A tyrosine on one helix of the target, a bacterial YCII-related domain-containing protein, lay at the centre of the starting interface, with five side chains of a nanobody (VHH) gathered around it. All structures and binding changes described here were predicted by computation, and none was observed in an experiment.

Target sequence: MKYMLLMCRDEQAWDRLSVTERQQIYGESMKLAQELTSRGQYLSGSPLHPSSSATSVRVRDGKRLVTDGPFAETREQLGGDMLSDVRDLDEAIAIAARVPLARTSTVEVRPLREGPPT

Starting nanobody: QVQLVESGGGLVQPGGSLRLSCAASGFTDDGDIVYWVRQPPGKGLEWVSGIIVSENITIYADSVEGRFTIIRDNDKKMVYLQMTSLKTEDTAVYYCAKGLMGPHFLRRDYEGQGTQVTVSS

Backbone model:
């Protein structure tokens, strides 16, 4: 079963971390990703630049509206994703709990939908 | 356009040293990671070391920590892997790669020829 793990980072909390703390987090993240890849559980991952780099686009009355920044005004902002292939939701939650980000922010686990024709 | 060229491999005895080079034309300081992976004979790729360029933060696999050092020379657009205390299990083809955070999701970034390291008595 495929689950998307959405990495929702508290960017202010991240900025307050020391270099040593960030180094430990990066190291843990790389080790986890390699382990999951070796088990066929890591299908893809897309880390994102901070939300300050976002551009939001809407179309209203045939007009393209473009604004700087993320559309959602939340404390935690999307910082990346991981597409996983696991047995069930319990295994997806267990993996999400091992993501270092989960200790200071949120990992949202969302099942991938088998796409109906639309 | 990013081109990565590995060099500096060779045959060494256990306990020896080598310095691998990665010429990385066109890489930027923003958000990029430059890293080394290796493929031991008959095995899959494994991550060795990385440097987060924008933060100048280095990270290492447990199997090489304390023995290998990743070094960036921004002026020369080079990344090095200084290897010491080499063991026979370090025998592999070594590749450098560039990508966003994550060891494998931009695998096409290390389509270079790699450089062979052989540690043998």

Residues are numbered sequentially along each chain, without an antibody numbering scheme. The tyrosine was target Tyr26, and its partners were binder Ile52, Glu55, Ile57, Ile59 and Met101. Further along the helix, target Met30 met binder Trp47 and Ile59, while binder Leu100 and Phe105 reached target Pro47 on a strand. Each variant was made from the running best, initially this nanobody, and compared with it.

## Variant 1: Ile52→Asn

The change Ile52→Asn was predicted to be severely damaging. Isoleucine had rested against target Tyr26, whereas asparagine found no steady partner, and binder Ile59 also lost its contact with target Met30. The two side chains are similar in size, so the likely problem was offering a polar amide to a ring that had been covered by hydrocarbon.

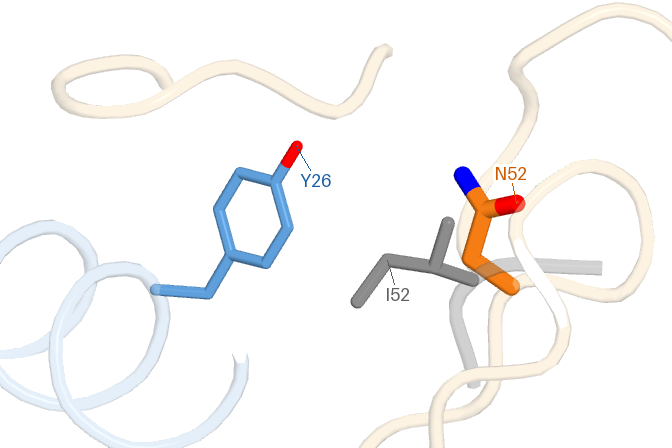
Ile52→Asn beside target Tyr26, with the old side chain in gray, the new one in orange and the target in blue. Each close-up shows one of several predicted models, with close polar atoms joined by dashes; only those that persist from model to model count as bonds in the text.

## Variant 2: Ile52→Gly

Removing the same side chain, Ile52→Gly, was also predicted to be severely damaging. The complex could no longer be modelled with confidence, so there were no new contacts to read. Glycine leaves nothing to lay against target Tyr26, and both results suggested a need for nonpolar bulk here. Ile52 stayed.

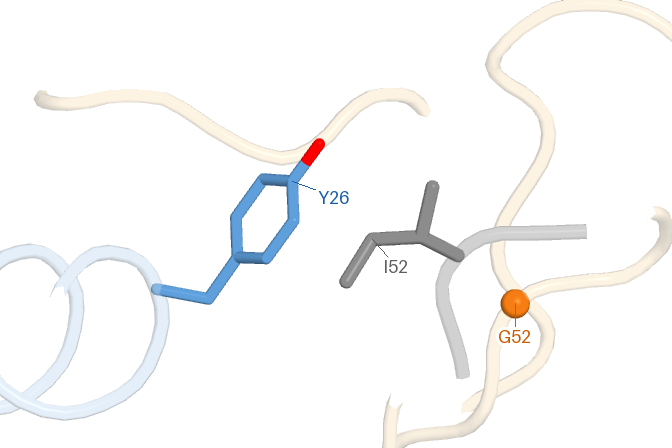
Ile52→Gly beside target Tyr26.

## Variant 3: Glu55→Tyr

For Glu55→Tyr, the predicted effect was strongly damaging. Glutamate had formed a salt bridge with target Arg22 and had both touched and hydrogen-bonded to target Tyr26. Tyrosine only grazed the two, and the nanobody shifted on the target. A bulky neutral ring apparently could not replace a carboxylate serving two polar partners, and the starting design remained the running best.

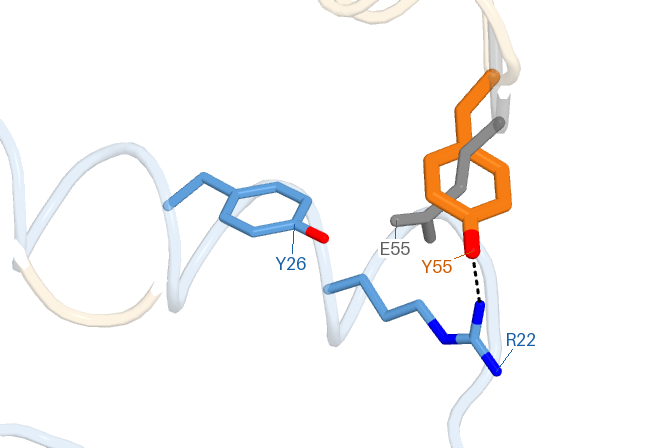
Glu55→Tyr with target Arg22 and Tyr26.

## Variant 4: His104→Glu

His104→Glu was predicted to be advantageous and was carried forward. Histidine had made no lasting contact. Glutamate formed a salt bridge with target Arg9 and lay against the target's strands at Met7, Pro47, Gly79 and Gly80. Next door, binder Phe105 gained target Leu32, Tyr42 and Met82, although the salt bridge from binder Asp62 to target Lys31 was lost. The benefit could have come from the new charge pair or from the way the surrounding loop settled.

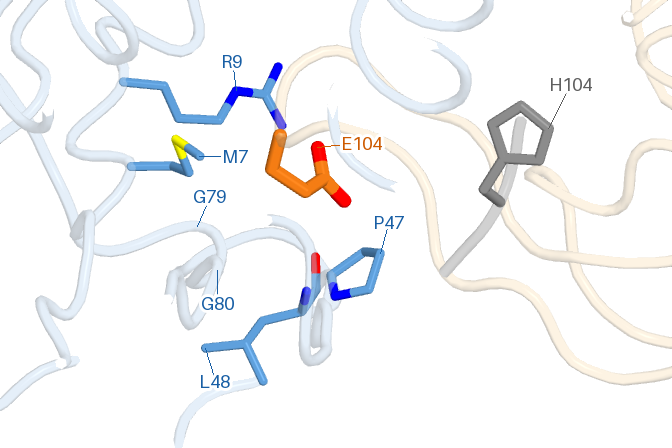
His104→Glu near target Met7, Arg9, Pro47, Gly79 and Gly80, with the old binder laid onto the new pose.

## Variant 5: Glu104→Gly

Glu104→Gly was predicted to be tolerated, with essentially no change in binding. The glutamate's contacts gave way to a backbone hydrogen bond with target Ser29. Binder Phe105 traded target Leu32 and Ala33 for Pro47 and Gly80, and binder Leu106 also left Ala33.

Since glycine did about as well, the salt bridge appeared dispensable. The earlier gain may have owed something to removing histidine, or the two replacements may have helped in different ways. The running best kept Glu104.

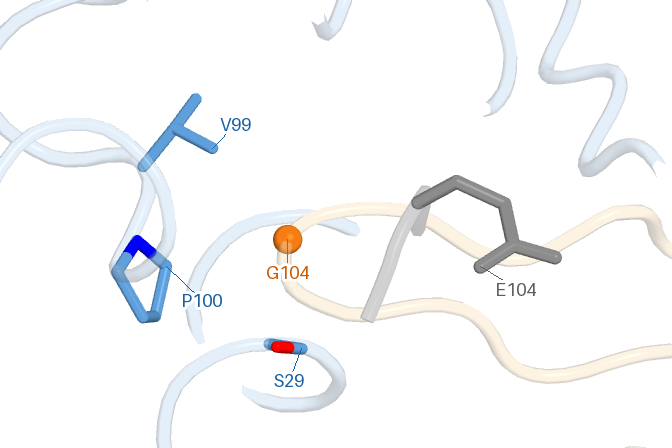
Glu104→Gly near target Ser29, Val99 and Pro100, with the old binder laid onto the new pose.

## Variant 6: Gly31→Phe

Adding a ring through Gly31→Phe was predicted to be advantageous, giving a new running best. Where glycine had had no steady partner, phenylalanine reached target Trp14, and burying two aromatic surfaces together plausibly helped. Elsewhere, binder Arg108 gained a hydrogen bond to target Thr37, and binder Glu55 moved its packing from target Tyr26 to Arg22, so some of the benefit may have been indirect.

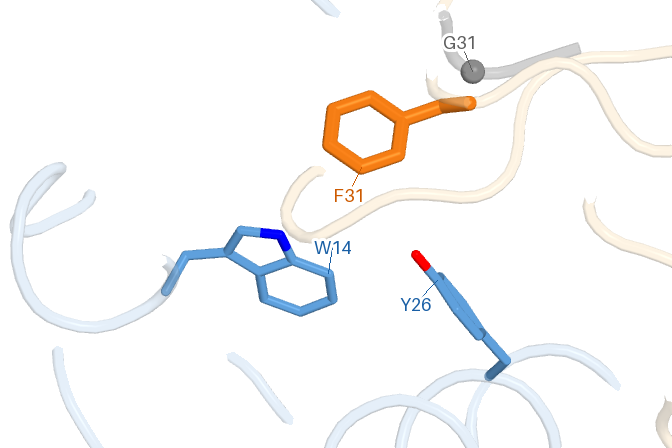
Gly31→Phe with target Trp14 and Tyr26.

## Variant 7: Ile33→Met

The prediction for Ile33→Met was neutral, and the change was not kept. Isoleucine had only brushed target Met30, while the longer methionine settled against it. Closer contact need not bring a net gain, perhaps in this case because holding a flexible side chain still has a cost of its own.

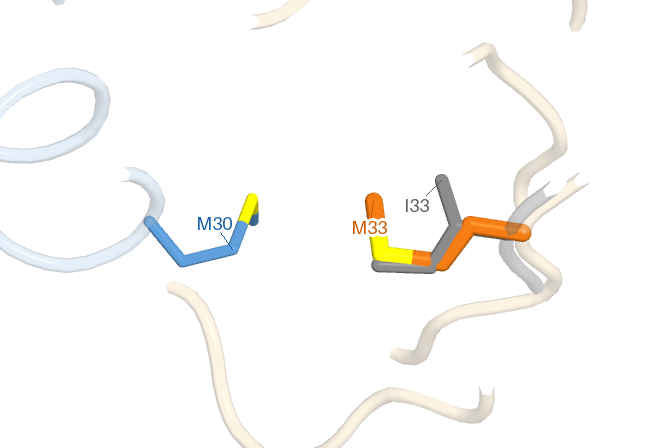
Ile33→Met beside target Met30.

## Variant 8: Ile52→Leu, Met101→Leu and Phe105→Val

Together, Ile52→Leu, Met101→Leu and Phe105→Val were predicted to be advantageous, and all three entered the running best. Binder Leu52 preserved the contact with target Tyr26. Binder Leu101 held target Tyr26 and Met30 but gave up Ser29. Position 105 changed partners entirely: phenylalanine had touched target Ser29, Leu32, Ala33, Tyr42 and Met82, whereas valine sat on the strands at Met7, Gly45, Ser46, Pro47 and Asp81.

Nearby, binder Pro103 gained target Tyr26, binder Glu104 reached the target's own Leu101, and binder Arg108 hydrogen-bonded to the backbone of target Tyr42. Binder Phe31 left target Trp14, and binder Glu55 and Glu104 lost packing against their arginine partners. Compact aliphatic side chains may have let the loop fit better, but no single change could be credited.

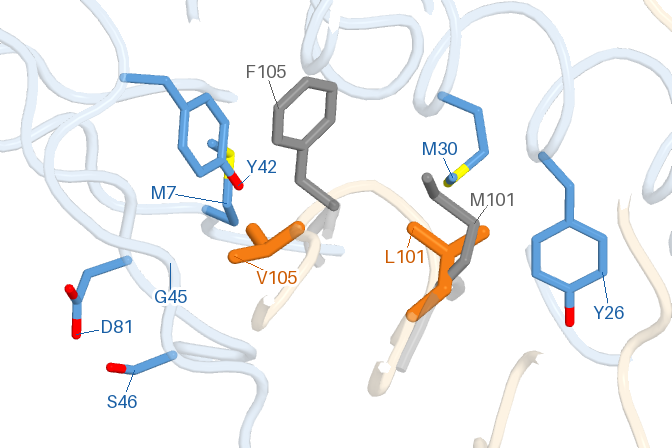
Phe105→Val and Met101→Leu among target Met7, Tyr26, Met30, Tyr42, Gly45, Ser46 and Asp81.

## Variant 9: Gly102→Ser, Glu104→Gly and Leu106→Phe

The combination of Gly102→Ser, Glu104→Gly and Leu106→Phe was predicted to be tolerated, with no gain to carry forward. Serine, like glycine before it, only skimmed the target. Position 104 again exchanged its side-chain contacts, including the salt bridge to target Arg9, for a backbone hydrogen bond to target Ser29. Phenylalanine reproduced leucine's packing against target Met30 and Ala33 and its backbone hydrogen bond to target Tyr42.

Other contacts came and went, with binder Val105 gaining target Gly80 and binder Arg108 losing target Thr37, for example. Position 106 seemed to have room for a larger nonpolar group, though opposing effects could have cancelled.

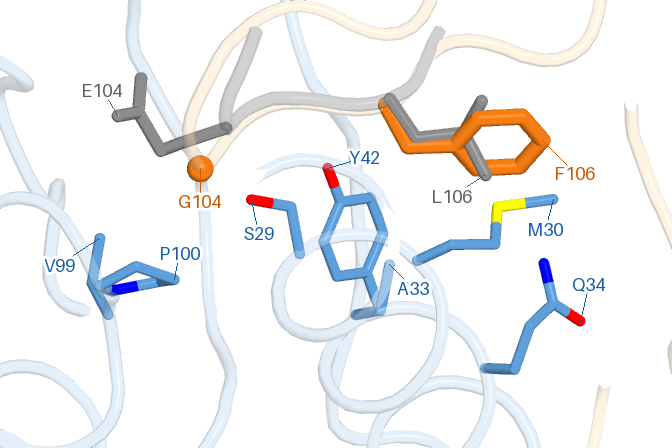
Glu104→Gly and Leu106→Phe with target Ser29, Met30, Ala33, Tyr42, Val99 and Pro100.

## Variant 10: Arg108→Leu

Arg108→Leu was predicted to be damaging and was set aside. Arginine had lain against target Tyr42 while hydrogen-bonding to its backbone and to target Thr37. Leucine held none of these contacts, and binder Leu100 also came away from target Pro47. This spot probably called for reach and hydrogen-bond donors, which the leucine side chain lacks.

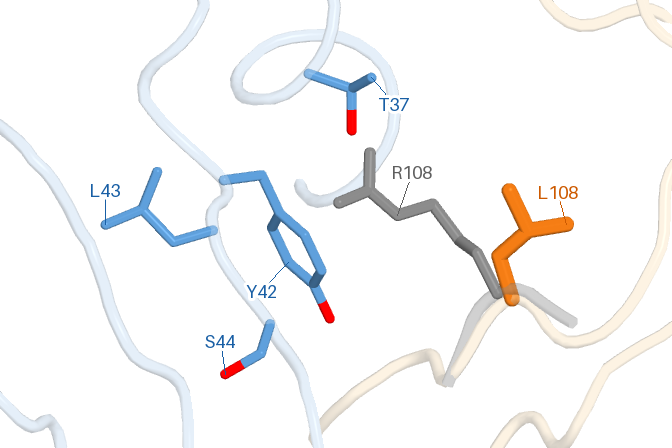
Arg108→Leu near target Thr37, Tyr42, Leu43 and Ser44.

## Variant 11: Ile59→Leu

Exchanging isomers with Ile59→Leu left predicted binding about the same. Leucine kept target Tyr26 and touched Gly27 in place of Gln23 and Met30. Binder Ile57 lost target Val19, and binder Arg108 stopped packing against target Tyr42. The exact branching seemed to matter little while a nonpolar group still covered Tyr26. Ile59 was retained.

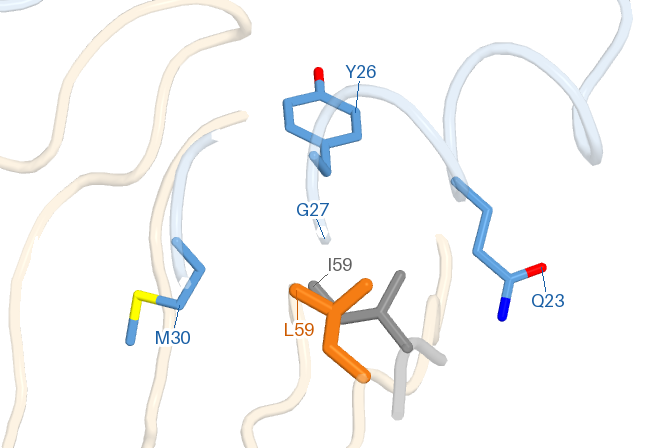
Ile59→Leu along target Gln23, Tyr26, Gly27 and Met30.

## Variant 12: Leu106→Gln

A severely damaging effect was predicted for Leu106→Gln. Leucine had covered target Met30 and Ala33, with its backbone bonded to target Tyr42, but with glutamine no reliable placement of the nanobody emerged. Burying an amide against those nonpolar side chains would presumably strip away its water without supplying new hydrogen bonds.

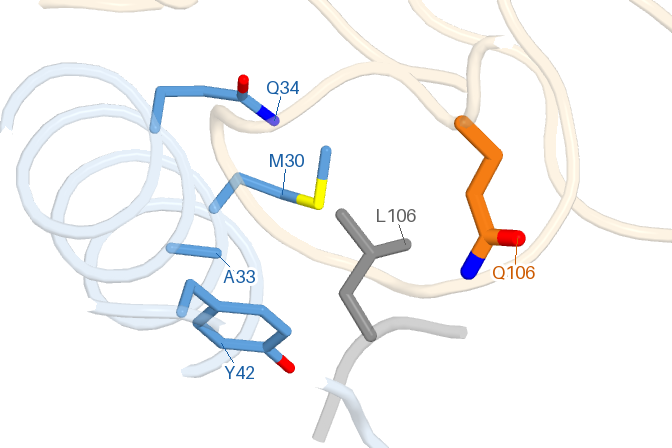
Leu106→Gln near target Met30, Ala33, Gln34 and Tyr42, with the variant laid onto the earlier design's pose.

## Variant 13: Leu106→Asn

The shorter amide, Leu106→Asn, was likewise predicted to be severely damaging, and the binding arrangement was again uncertain. Amides of two lengths had now failed where phenylalanine, alongside other changes, had been accepted. Polarity therefore looked a better explanation than size for the mismatch with target Met30 and Ala33. Leu106 stayed.

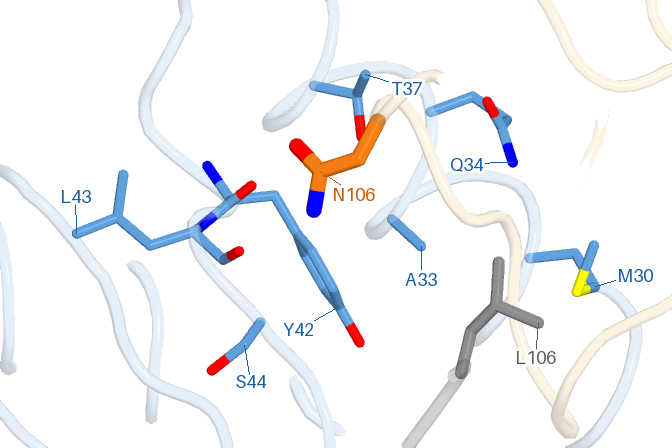
Leu106→Asn near target Met30, Ala33, Gln34, Thr37 and Tyr42, with the variant laid onto the earlier design's pose.

## Variant 14: Leu101→Val

The binder change Leu101→Val was predicted to be damaging and was not adopted. Valine still touched target Tyr26 and Met30, so the local contacts did not explain the result. The salt bridge between binder Glu55 and target Arg22 disappeared, however, hinting that the shorter, β-branched side chain altered how the nanobody sat along the helix.

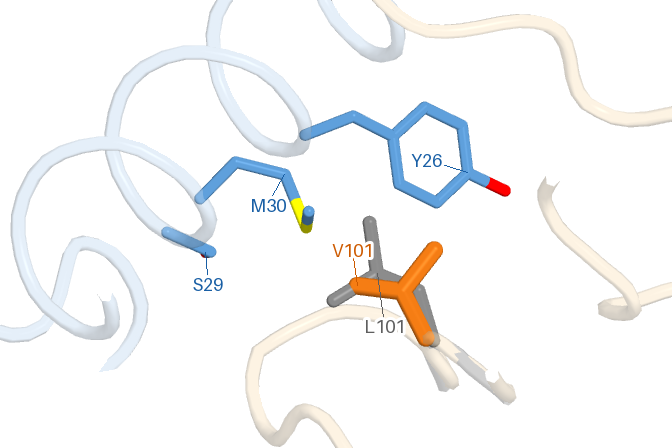
Binder Leu101→Val with target Tyr26, Ser29 and Met30.

## Variant 15: Ile33→Asn, Ile57→Val and Gly102→Ala

Made together, Ile33→Asn, Ile57→Val and Gly102→Ala were predicted to be strongly damaging, and none was kept. Binder Ile33 had by now come to rest on target Met30, a contact that asparagine lost. Val57 kept target Gln23 and Tyr26 but no longer reached Val19, and Ala102 only grazed target Gly45 and Pro47.

The nanobody shifted, with its Pro103 moving from target Arg9 and Trp14 to Ala33 and Tyr42. Binder Leu101 lost target Met30, while binder Trp47 gained a backbone hydrogen bond with target Gln34. Thinner nonpolar cover on the helix was a plausible cause, but the three effects could not be separated.

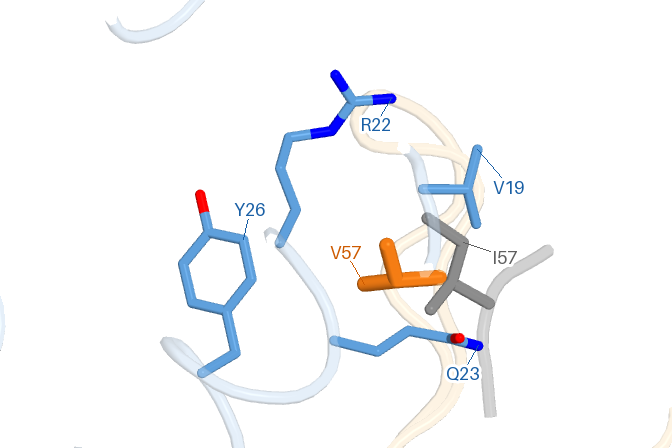
Ile57→Val with target Val19, Arg22, Gln23 and Tyr26.

## Variant 16: Thr58→Asn, Val105→Lys and Arg108→Tyr

The variant carrying Thr58→Asn, Val105→Lys and Arg108→Tyr was predicted to be severely damaging. It gave no trustworthy model of the complex. In the running best, Thr58 had made a backbone hydrogen bond with target Gln23, Val105 had fitted against the target's strands, and Arg108 had bonded to target Thr37 and Tyr42. Forcing a long, charged lysine into valine's place could have been costly, as could losing the arginine, but neither was isolated here.

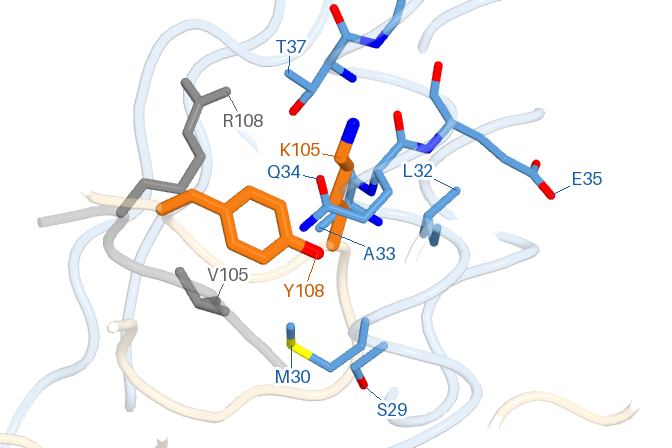
Val105→Lys and Arg108→Tyr near target Ser29, Met30, Ala33, Gln34 and Thr37, with the variant laid onto the earlier design's pose.

## The final design and what the target favored

The best design overall was variant 8, which was predicted to bind far better than the starting nanobody. It carried Gly31→Phe, Ile52→Leu, Met101→Leu, His104→Glu and Phe105→Val.

Final nanobody: QVQLVESGGGLVQPGGSLRLSCAASGFTDDFDIVYWVRQPPGKGLEWVSGILVSENITIYADSVEGRFTIIRDNDKKMVYLQMTSLKTEDTAVYYCAKGLLGPEVLRRDYEGQGTQVTVSS

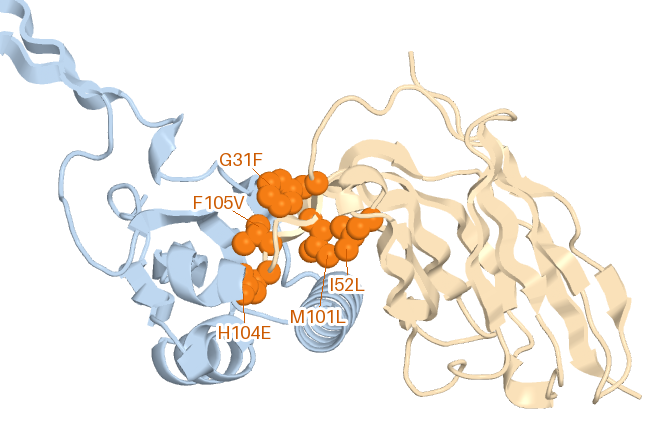
The whole final complex, with the target in pale blue, the binder in pale orange and the side chains that differ from the start as orange spheres.

The predictions favored nonpolar cover along the target helix bearing Tyr26, Met30 and Ala33. Binder positions 52, 57, 59 and 101 surrounded the tyrosine, and positions 33, 35, 47 and 106 helped enclose the methionine. Isoleucine or leucine suited 52 and 59, leucine was preferred to valine at 101, and 106 called for a sizeable hydrophobic group. Against the target's strands, a compact valine at 105 belonged to the best combination.

Around this core, the predictions favored binder Glu55 facing target Arg22 and Tyr26, and binder Arg108 facing target Thr37 and the Tyr42 backbone. Position 104 accepted glutamate or glycine in place of histidine. Phenylalanine at 31 helped when introduced, although its contact with target Trp14 did not persist. The changes to avoid, on these predictions, were polar amides at 52 or 106, loss of side-chain bulk at 52 or 101, and replacement of the charged groups at 55 and 108 with side chains unable to make their hydrogen bonds.